The patch that this nanobody covers on its target, a glycosyl hydrolase family 65 protein from Streptomycetaceae, is built around an exposed β-strand, with a helix alongside and loops at either end. The strand offers backbone hydrogen bonds, and its side chains mix leucines with charged residues. All the structures and binding changes here come from computation, and none from experiment.

The target, possibly one domain of the full protein: MAGAVDLLQRCYTGLEVRGDALWLDPHLPSALGRLELDLRYRGHWGLVIAVDRRTVTVSLSEDRQEPIRIRLRGTEATIRPGETRHFHL

The starting nanobody: QVQLQESGGGLVQPGGSLRLSCAASGTTFKIIDIGWYRQAPGKERELVASIIDDRIKIYAESVEGRFTISRDNVKNTLYLQMNSLKPEDTAMYYCRDNTRGSWGQGTQVTVSS

Numbering runs sequentially along each chain rather than following an antibody scheme. The binder's CDR2 lies along the target's strand, with R55, K57 and Y59 making backbone hydrogen bonds to target D38, E36, and G33 and R34, respectively. Binder I56 rests against target V5, L35 and L37. From the framework, E61 bonds to the backbone of target A31 and forms a salt bridge with target R53. Each round mutates the best binder so far, called the parent.

What happens with K30Y in CDR1 and T99D in CDR3? Predicted binding stays about the same, and the parent is kept. Neither position holds a steady contact with the target before or after, which probably explains why these changes of charge matter so little.

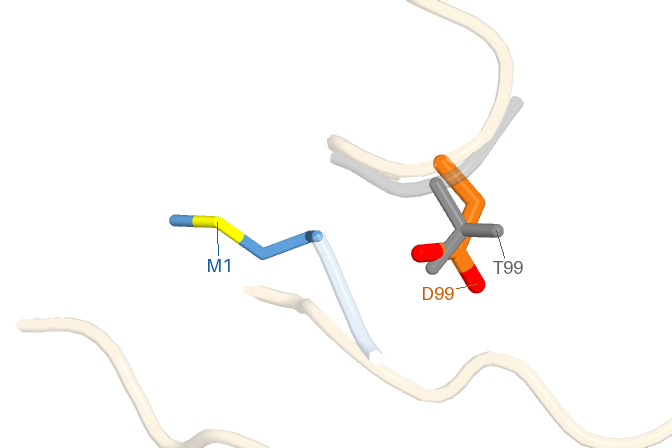
T99D near target M1, with the old side chain in gray, the new one in orange and the target in blue. Dashes in these pictures mark polar contacts in a single prediction; the text follows the consensus of the predictions, so the two can differ.

How do R55I and Y59S, both in CDR2, fare? The pair is predicted to bind more weakly. In the parent, R55 hydrogen-bonds to target Q9 and leans on W45, while Y59 lies against target R34. Both replacements are shorter and may give up that support, but the variant has no reliable pose to confirm it.

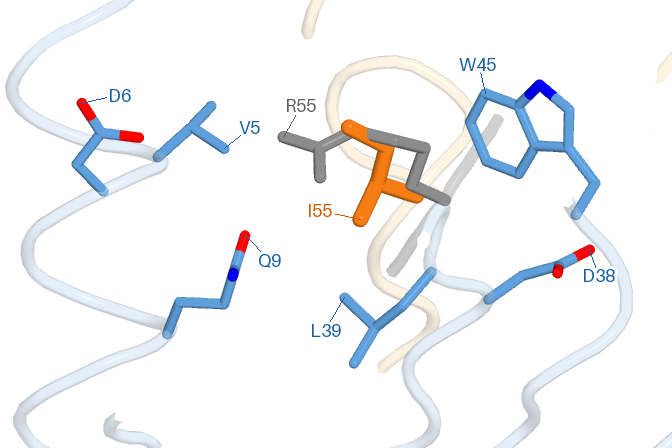
R55I with target Q9, D38 and W45.

What about I58T with Y59Q, also in CDR2? This is a large predicted loss. I58 only grazes target R34 and L35, whereas Y59 sets a ring against R34. Both positions become more polar, and the variant cannot be placed with confidence, so its contacts are unknown.

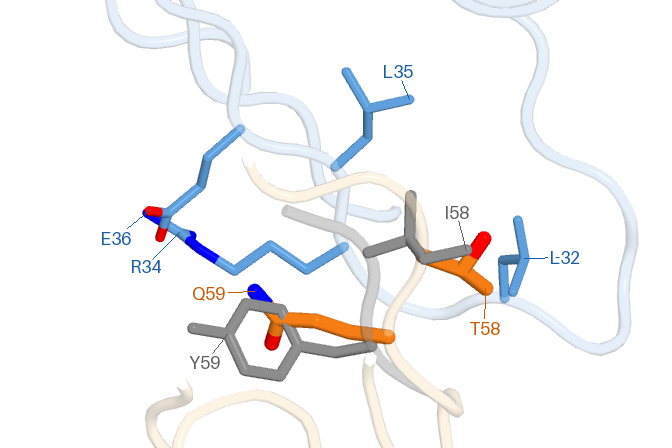
Y59Q and I58T, laid onto the parent's pose, beside target L32, R34, L35 and E36.

Does pairing I52T in CDR2 with Y59R change anything? The variant is predicted to bind much more weakly. I52 just brushes V5 and L8 on the target's helix, and Y59R puts a positive charge where the ring meets target R34. Repulsion is plausible, though no dependable pose emerges.

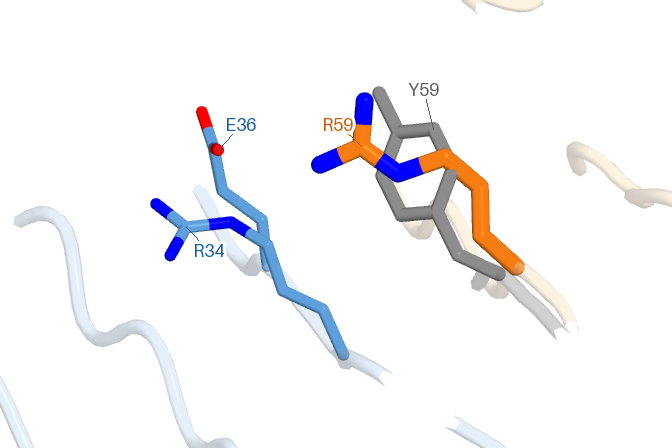
Y59R beside target R34 and E36.

And if Y59R comes with I56V? The result is a predicted loss, again with an uncertain pose. Valine trims a carbon from the side chain that meets target V5, L35 and L37. Y59R is common to this round and the previous one, making it a suspect, although it is never tested alone.

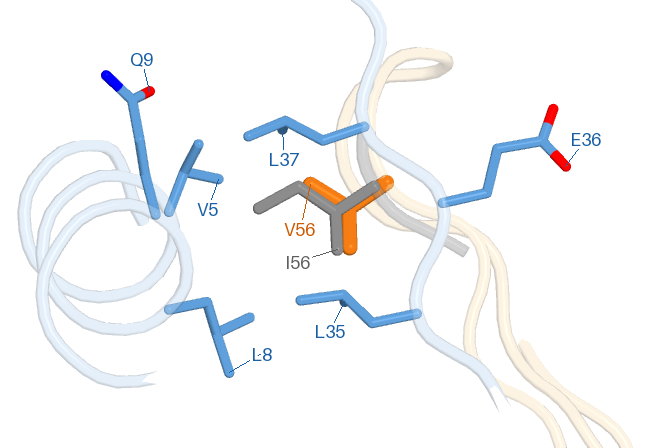
I56V among target V5, L35 and L37.

What do I32S in CDR1 and T99D do together? They leave predicted binding essentially unchanged. As with the earlier mutations in these loops, neither the old side chains nor the new ones touch the target consistently.

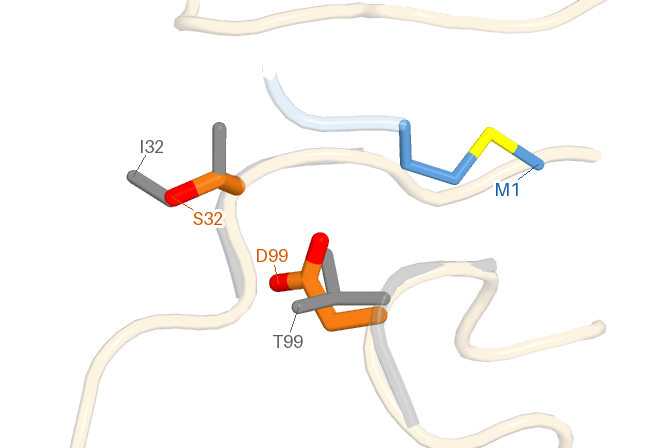
I32S and T99D with target M1.

How does I58T behave alongside Y59I? The pair comes out level with the parent in predicted binding, and is not adopted. T58 touches target L32, while I59 keeps the backbone bonds to target G33 and R34 and still rests on R34. This variant differs from the I58T, Y59Q one only at 59, so isoleucine suits the position far better than glutamine, probably because it offers a nonpolar surface to the arginine's carbon chain.

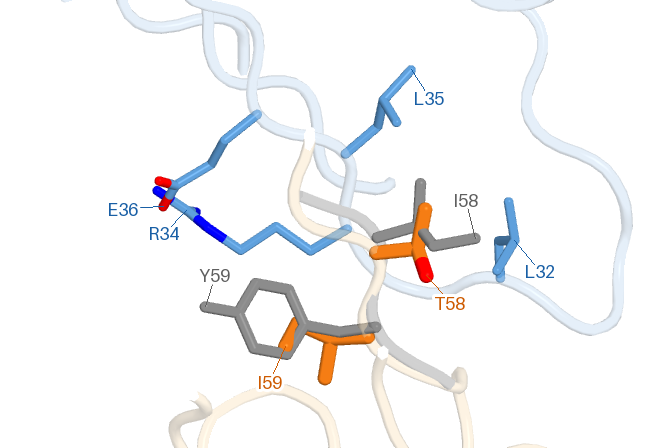
Y59I and I58T beside target L32, R34, L35 and E36.

What comes of I56V with T99I? There is no clear predicted change, so the starting design remains the parent. V56 only skims the target's V5, L35 and L37, while I99 picks up a contact with target M1. The two effects may cancel, or both may be small.

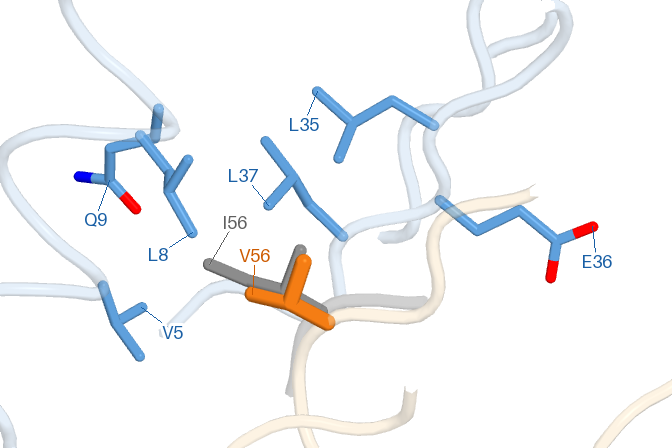
I56V near target V5, L35 and L37.

What do the CDR2 mutations D53N and I58L bring? They bring a predicted gain, and this variant becomes the parent. Neutral N53 settles against target V5, which the aspartate hardly reached. L58 nestles against target L32 and L35, where isoleucine made only glancing contact with the strand. Shedding a charge beside a valine and fitting leucine against leucines could both help.

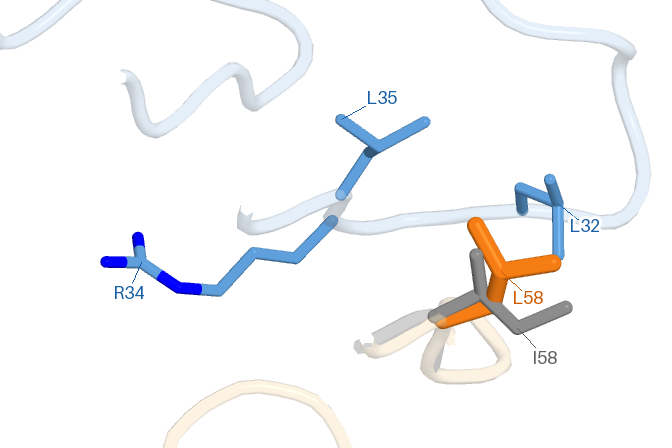
I58L with target L32, R34 and L35.

What if those positions change again, to N53I and L58Y? Binding is predicted to weaken. I53 loses the contact with target V5, and Y58 keeps target L32 but not L35. Binder I56 also comes away from L35, suggesting that the new shapes fit this nonpolar patch less well.

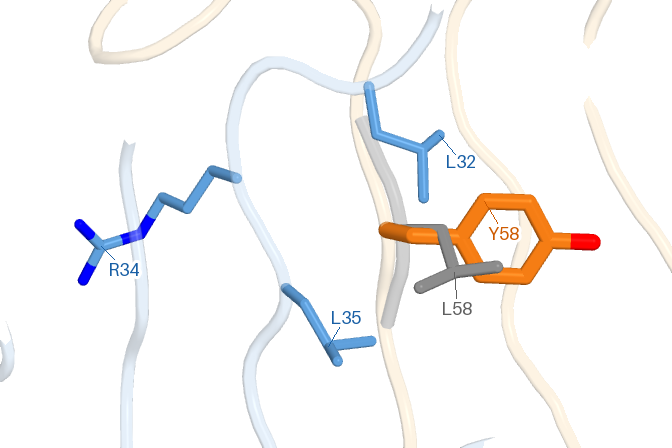
L58Y with target L32, R34 and L35.

How does the parent respond to I52L and I56Y? The answer is a predicted loss. L52 stays at the fringe, brushing target A4 and L8. Y56 reaches target V5 and L8 and keeps L37, but lets go of L35. New salt bridges, from binder R55 to target D38 and binder E64 to target R34, are evidently not enough to compensate.

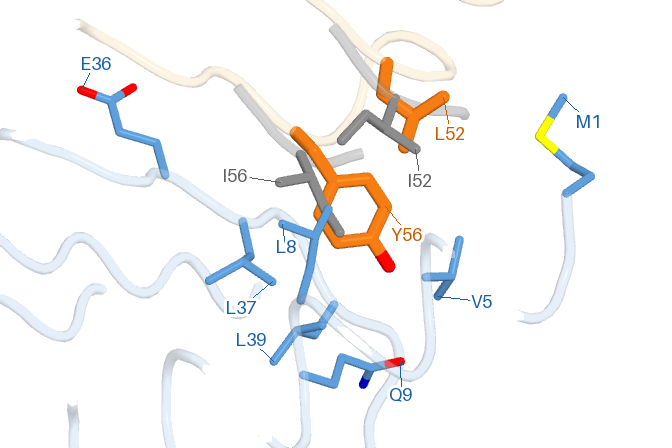
I56Y and I52L near target V5, L8 and L37.

What is the effect of I32T with L58F? This variant is predicted to bind more weakly. T32 gives up a faint touch on target M1, while F58 adds target L8 and Y12 to leucine's contacts. Binder I56 trades target L35 for V5, and E64 gains a salt bridge to target R34, but E61 loses its backbone bond to target A31. The ring may be nudging the binder out of position.

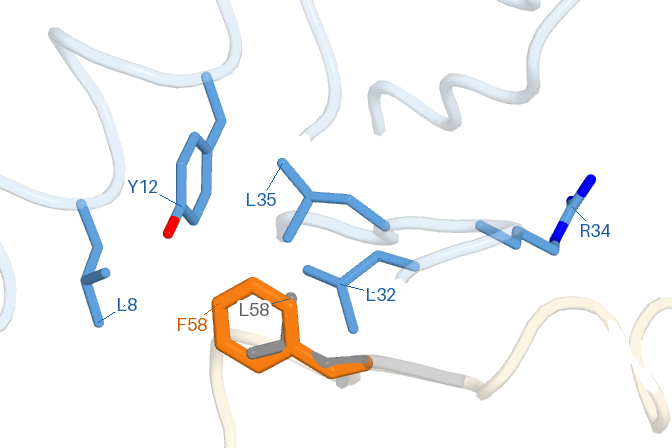
L58F among target L8, Y12, L32 and L35.

Where do R55L and I56P lead? They lead to a large predicted loss, with no trustworthy pose. In the parent, R55 bonds to the backbone of target D38 and I56 covers target L35 and L37. Proline lacks a backbone NH and fits poorly in strands, so it may disrupt the pairing, though R55L could contribute.

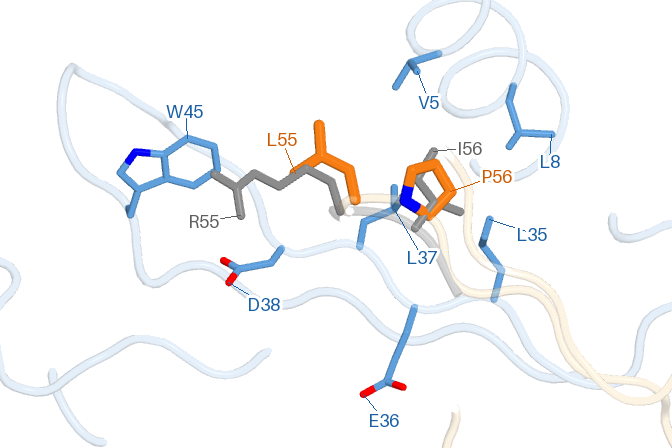
R55L and I56P with target L35, L37, D38 and W45.

What does I52V do in combination with Y59R? Together they give a predicted loss, even though V52 now rests on target L8 and I56 gains target V5 and L8. R59 retains the tyrosine's backbone bonds and its contact with target R34, but brings the two positive charges close. That supports repulsion as one reason the Y59R variants struggle.

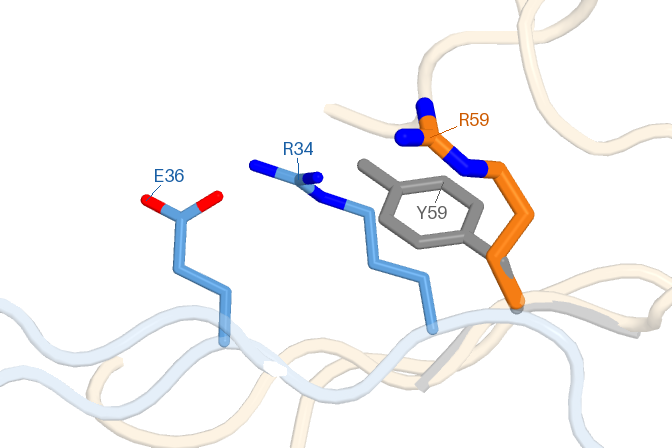
Y59R next to target R34 and E36.

How about N53V with Y59K? The pair is predicted to bind far more weakly, and its pose is unresolved. The mutations replace the asparagine on target V5 and the ring on target R34. Lysine plausibly meets the same repulsion as arginine, but valine's share of the loss is unknown.

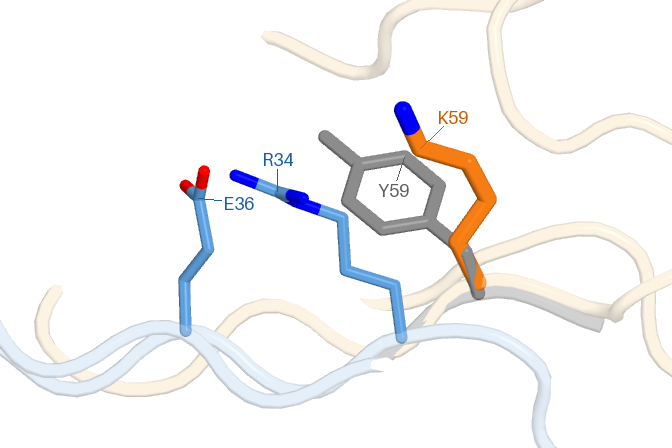
Y59K next to target R34 and E36.

What follows from I52L and K57R? The variant is predicted to bind more tightly and takes over as parent. L52 moves onto target V5, as does I56. R57 keeps lysine's backbone bond to target E36, lies along that residue, and forms salt bridges with both E36 and D38. Arginine's broad charged tip seems well suited to spanning two acids on one face of a strand.

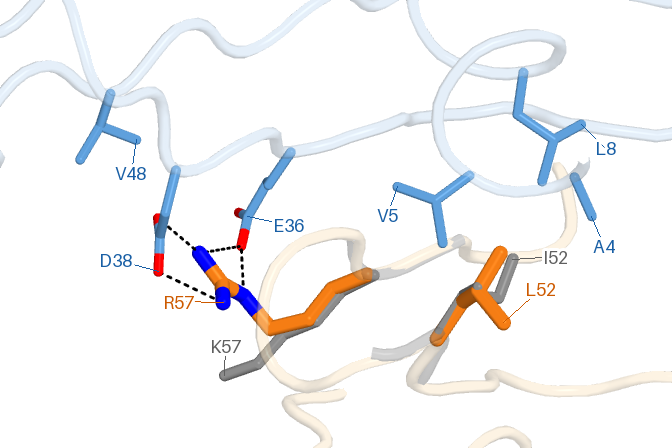
K57R and I52L with target V5, L8, E36 and D38.

How do R55T and the CDR3 mutation N98D compare with that parent? They yield a predicted gain and are carried forward. T55 preserves the backbone bond to target D38 and the contact with W45, position 98 stays clear of the target, and L52 and I56 slip off target V5. Threonine is a good strand former, but the contacts do not explain the gain.

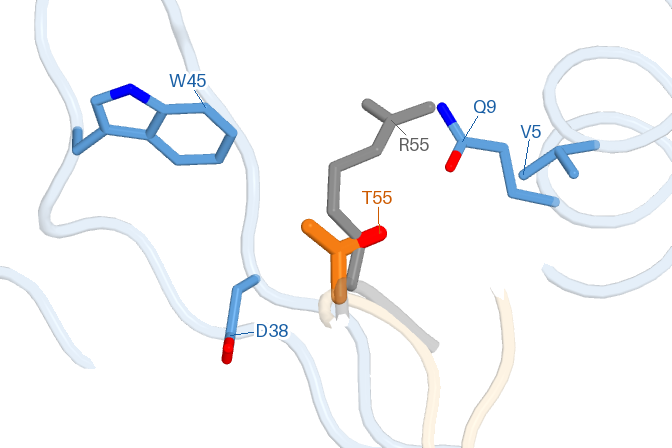
R55T with target Q9, D38 and W45.

What happens on adding I56L and Y59W? Tighter binding is predicted, making this the new parent. L56 touches both target L35 and L37, where the parent's isoleucine holds only L35. W59 keeps the backbone bonds and spreads its larger ring across target R34 and E36, while L52 returns to target V5. Either mutation could help by covering more of the strand.

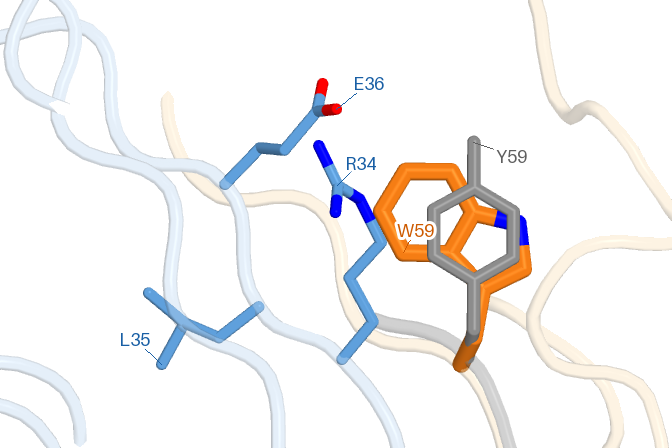
Y59W with target R34, L35 and E36.

And what of L52R with R57N? The predicted loss is large, and the parent stands. R52 still touches target V5, but brings a charge to a nonpolar spot. N57 keeps the backbone bond to target E36 while losing the side-chain contact and both salt bridges, a likely cost that L58's new contact with target Y12 does not offset.

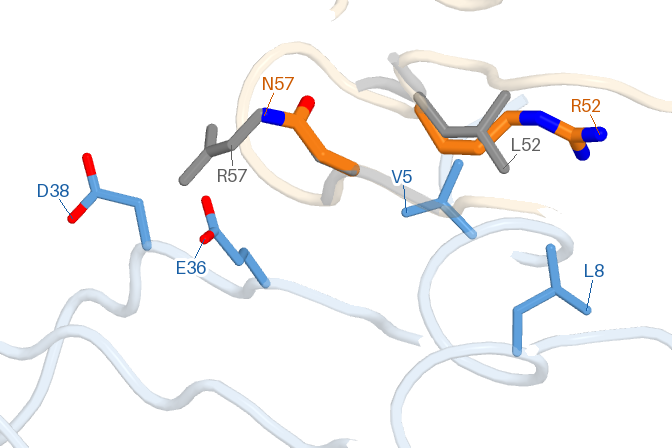
R57N and L52R with target V5, L8, E36 and D38.

The best design overall carries I52L, D53N, R55T, I56L, K57R, I58L, Y59W and N98D. It has a confidently modelled interface and is predicted to bind much more tightly than the starting nanobody.

Its sequence: QVQLQESGGGLVQPGGSLRLSCAASGTTFKIIDIGWYRQAPGKERELVASILNDTLRLWAESVEGRFTISRDNVKNTLYLQMNSLKPEDTAMYYCRDDTRGSWGQGTQVTVSS

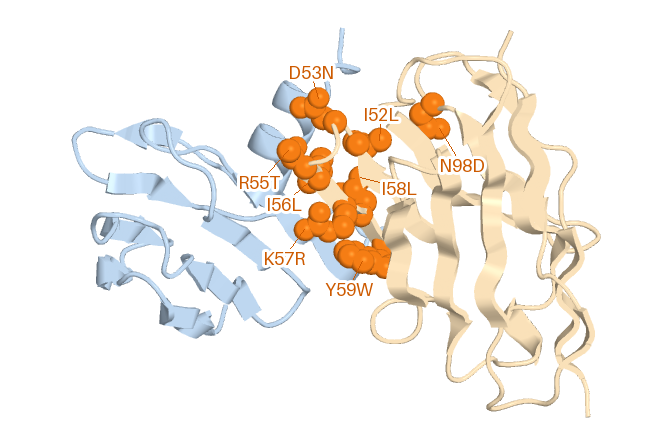
The final complex, with the target in pale blue, the binder in pale orange and the mutated side chains as orange spheres.

For this target, the predictions favor a CDR2 that pairs with the exposed strand through the backbones of positions 55, 57 and 59, with framework E61 holding target A31 and R53. They favor leucines at 56 and 58 against target L32, L35 and L37, and leucine at 52 with asparagine at 53 against target V5. Arginine at 57 bridges target E36 and D38, threonine suffices at 55, and 59 does best with a hydrophobic side chain, tryptophan in the best design, over target R34.

The choices to avoid are positive or small polar residues and glutamine at 59, aromatic rings at 56 or 58, proline in the strand, and a charge at 52 combined with loss of the arginine at 57. Because the mutations come in pairs, most of these preferences are inferences about which partner matters.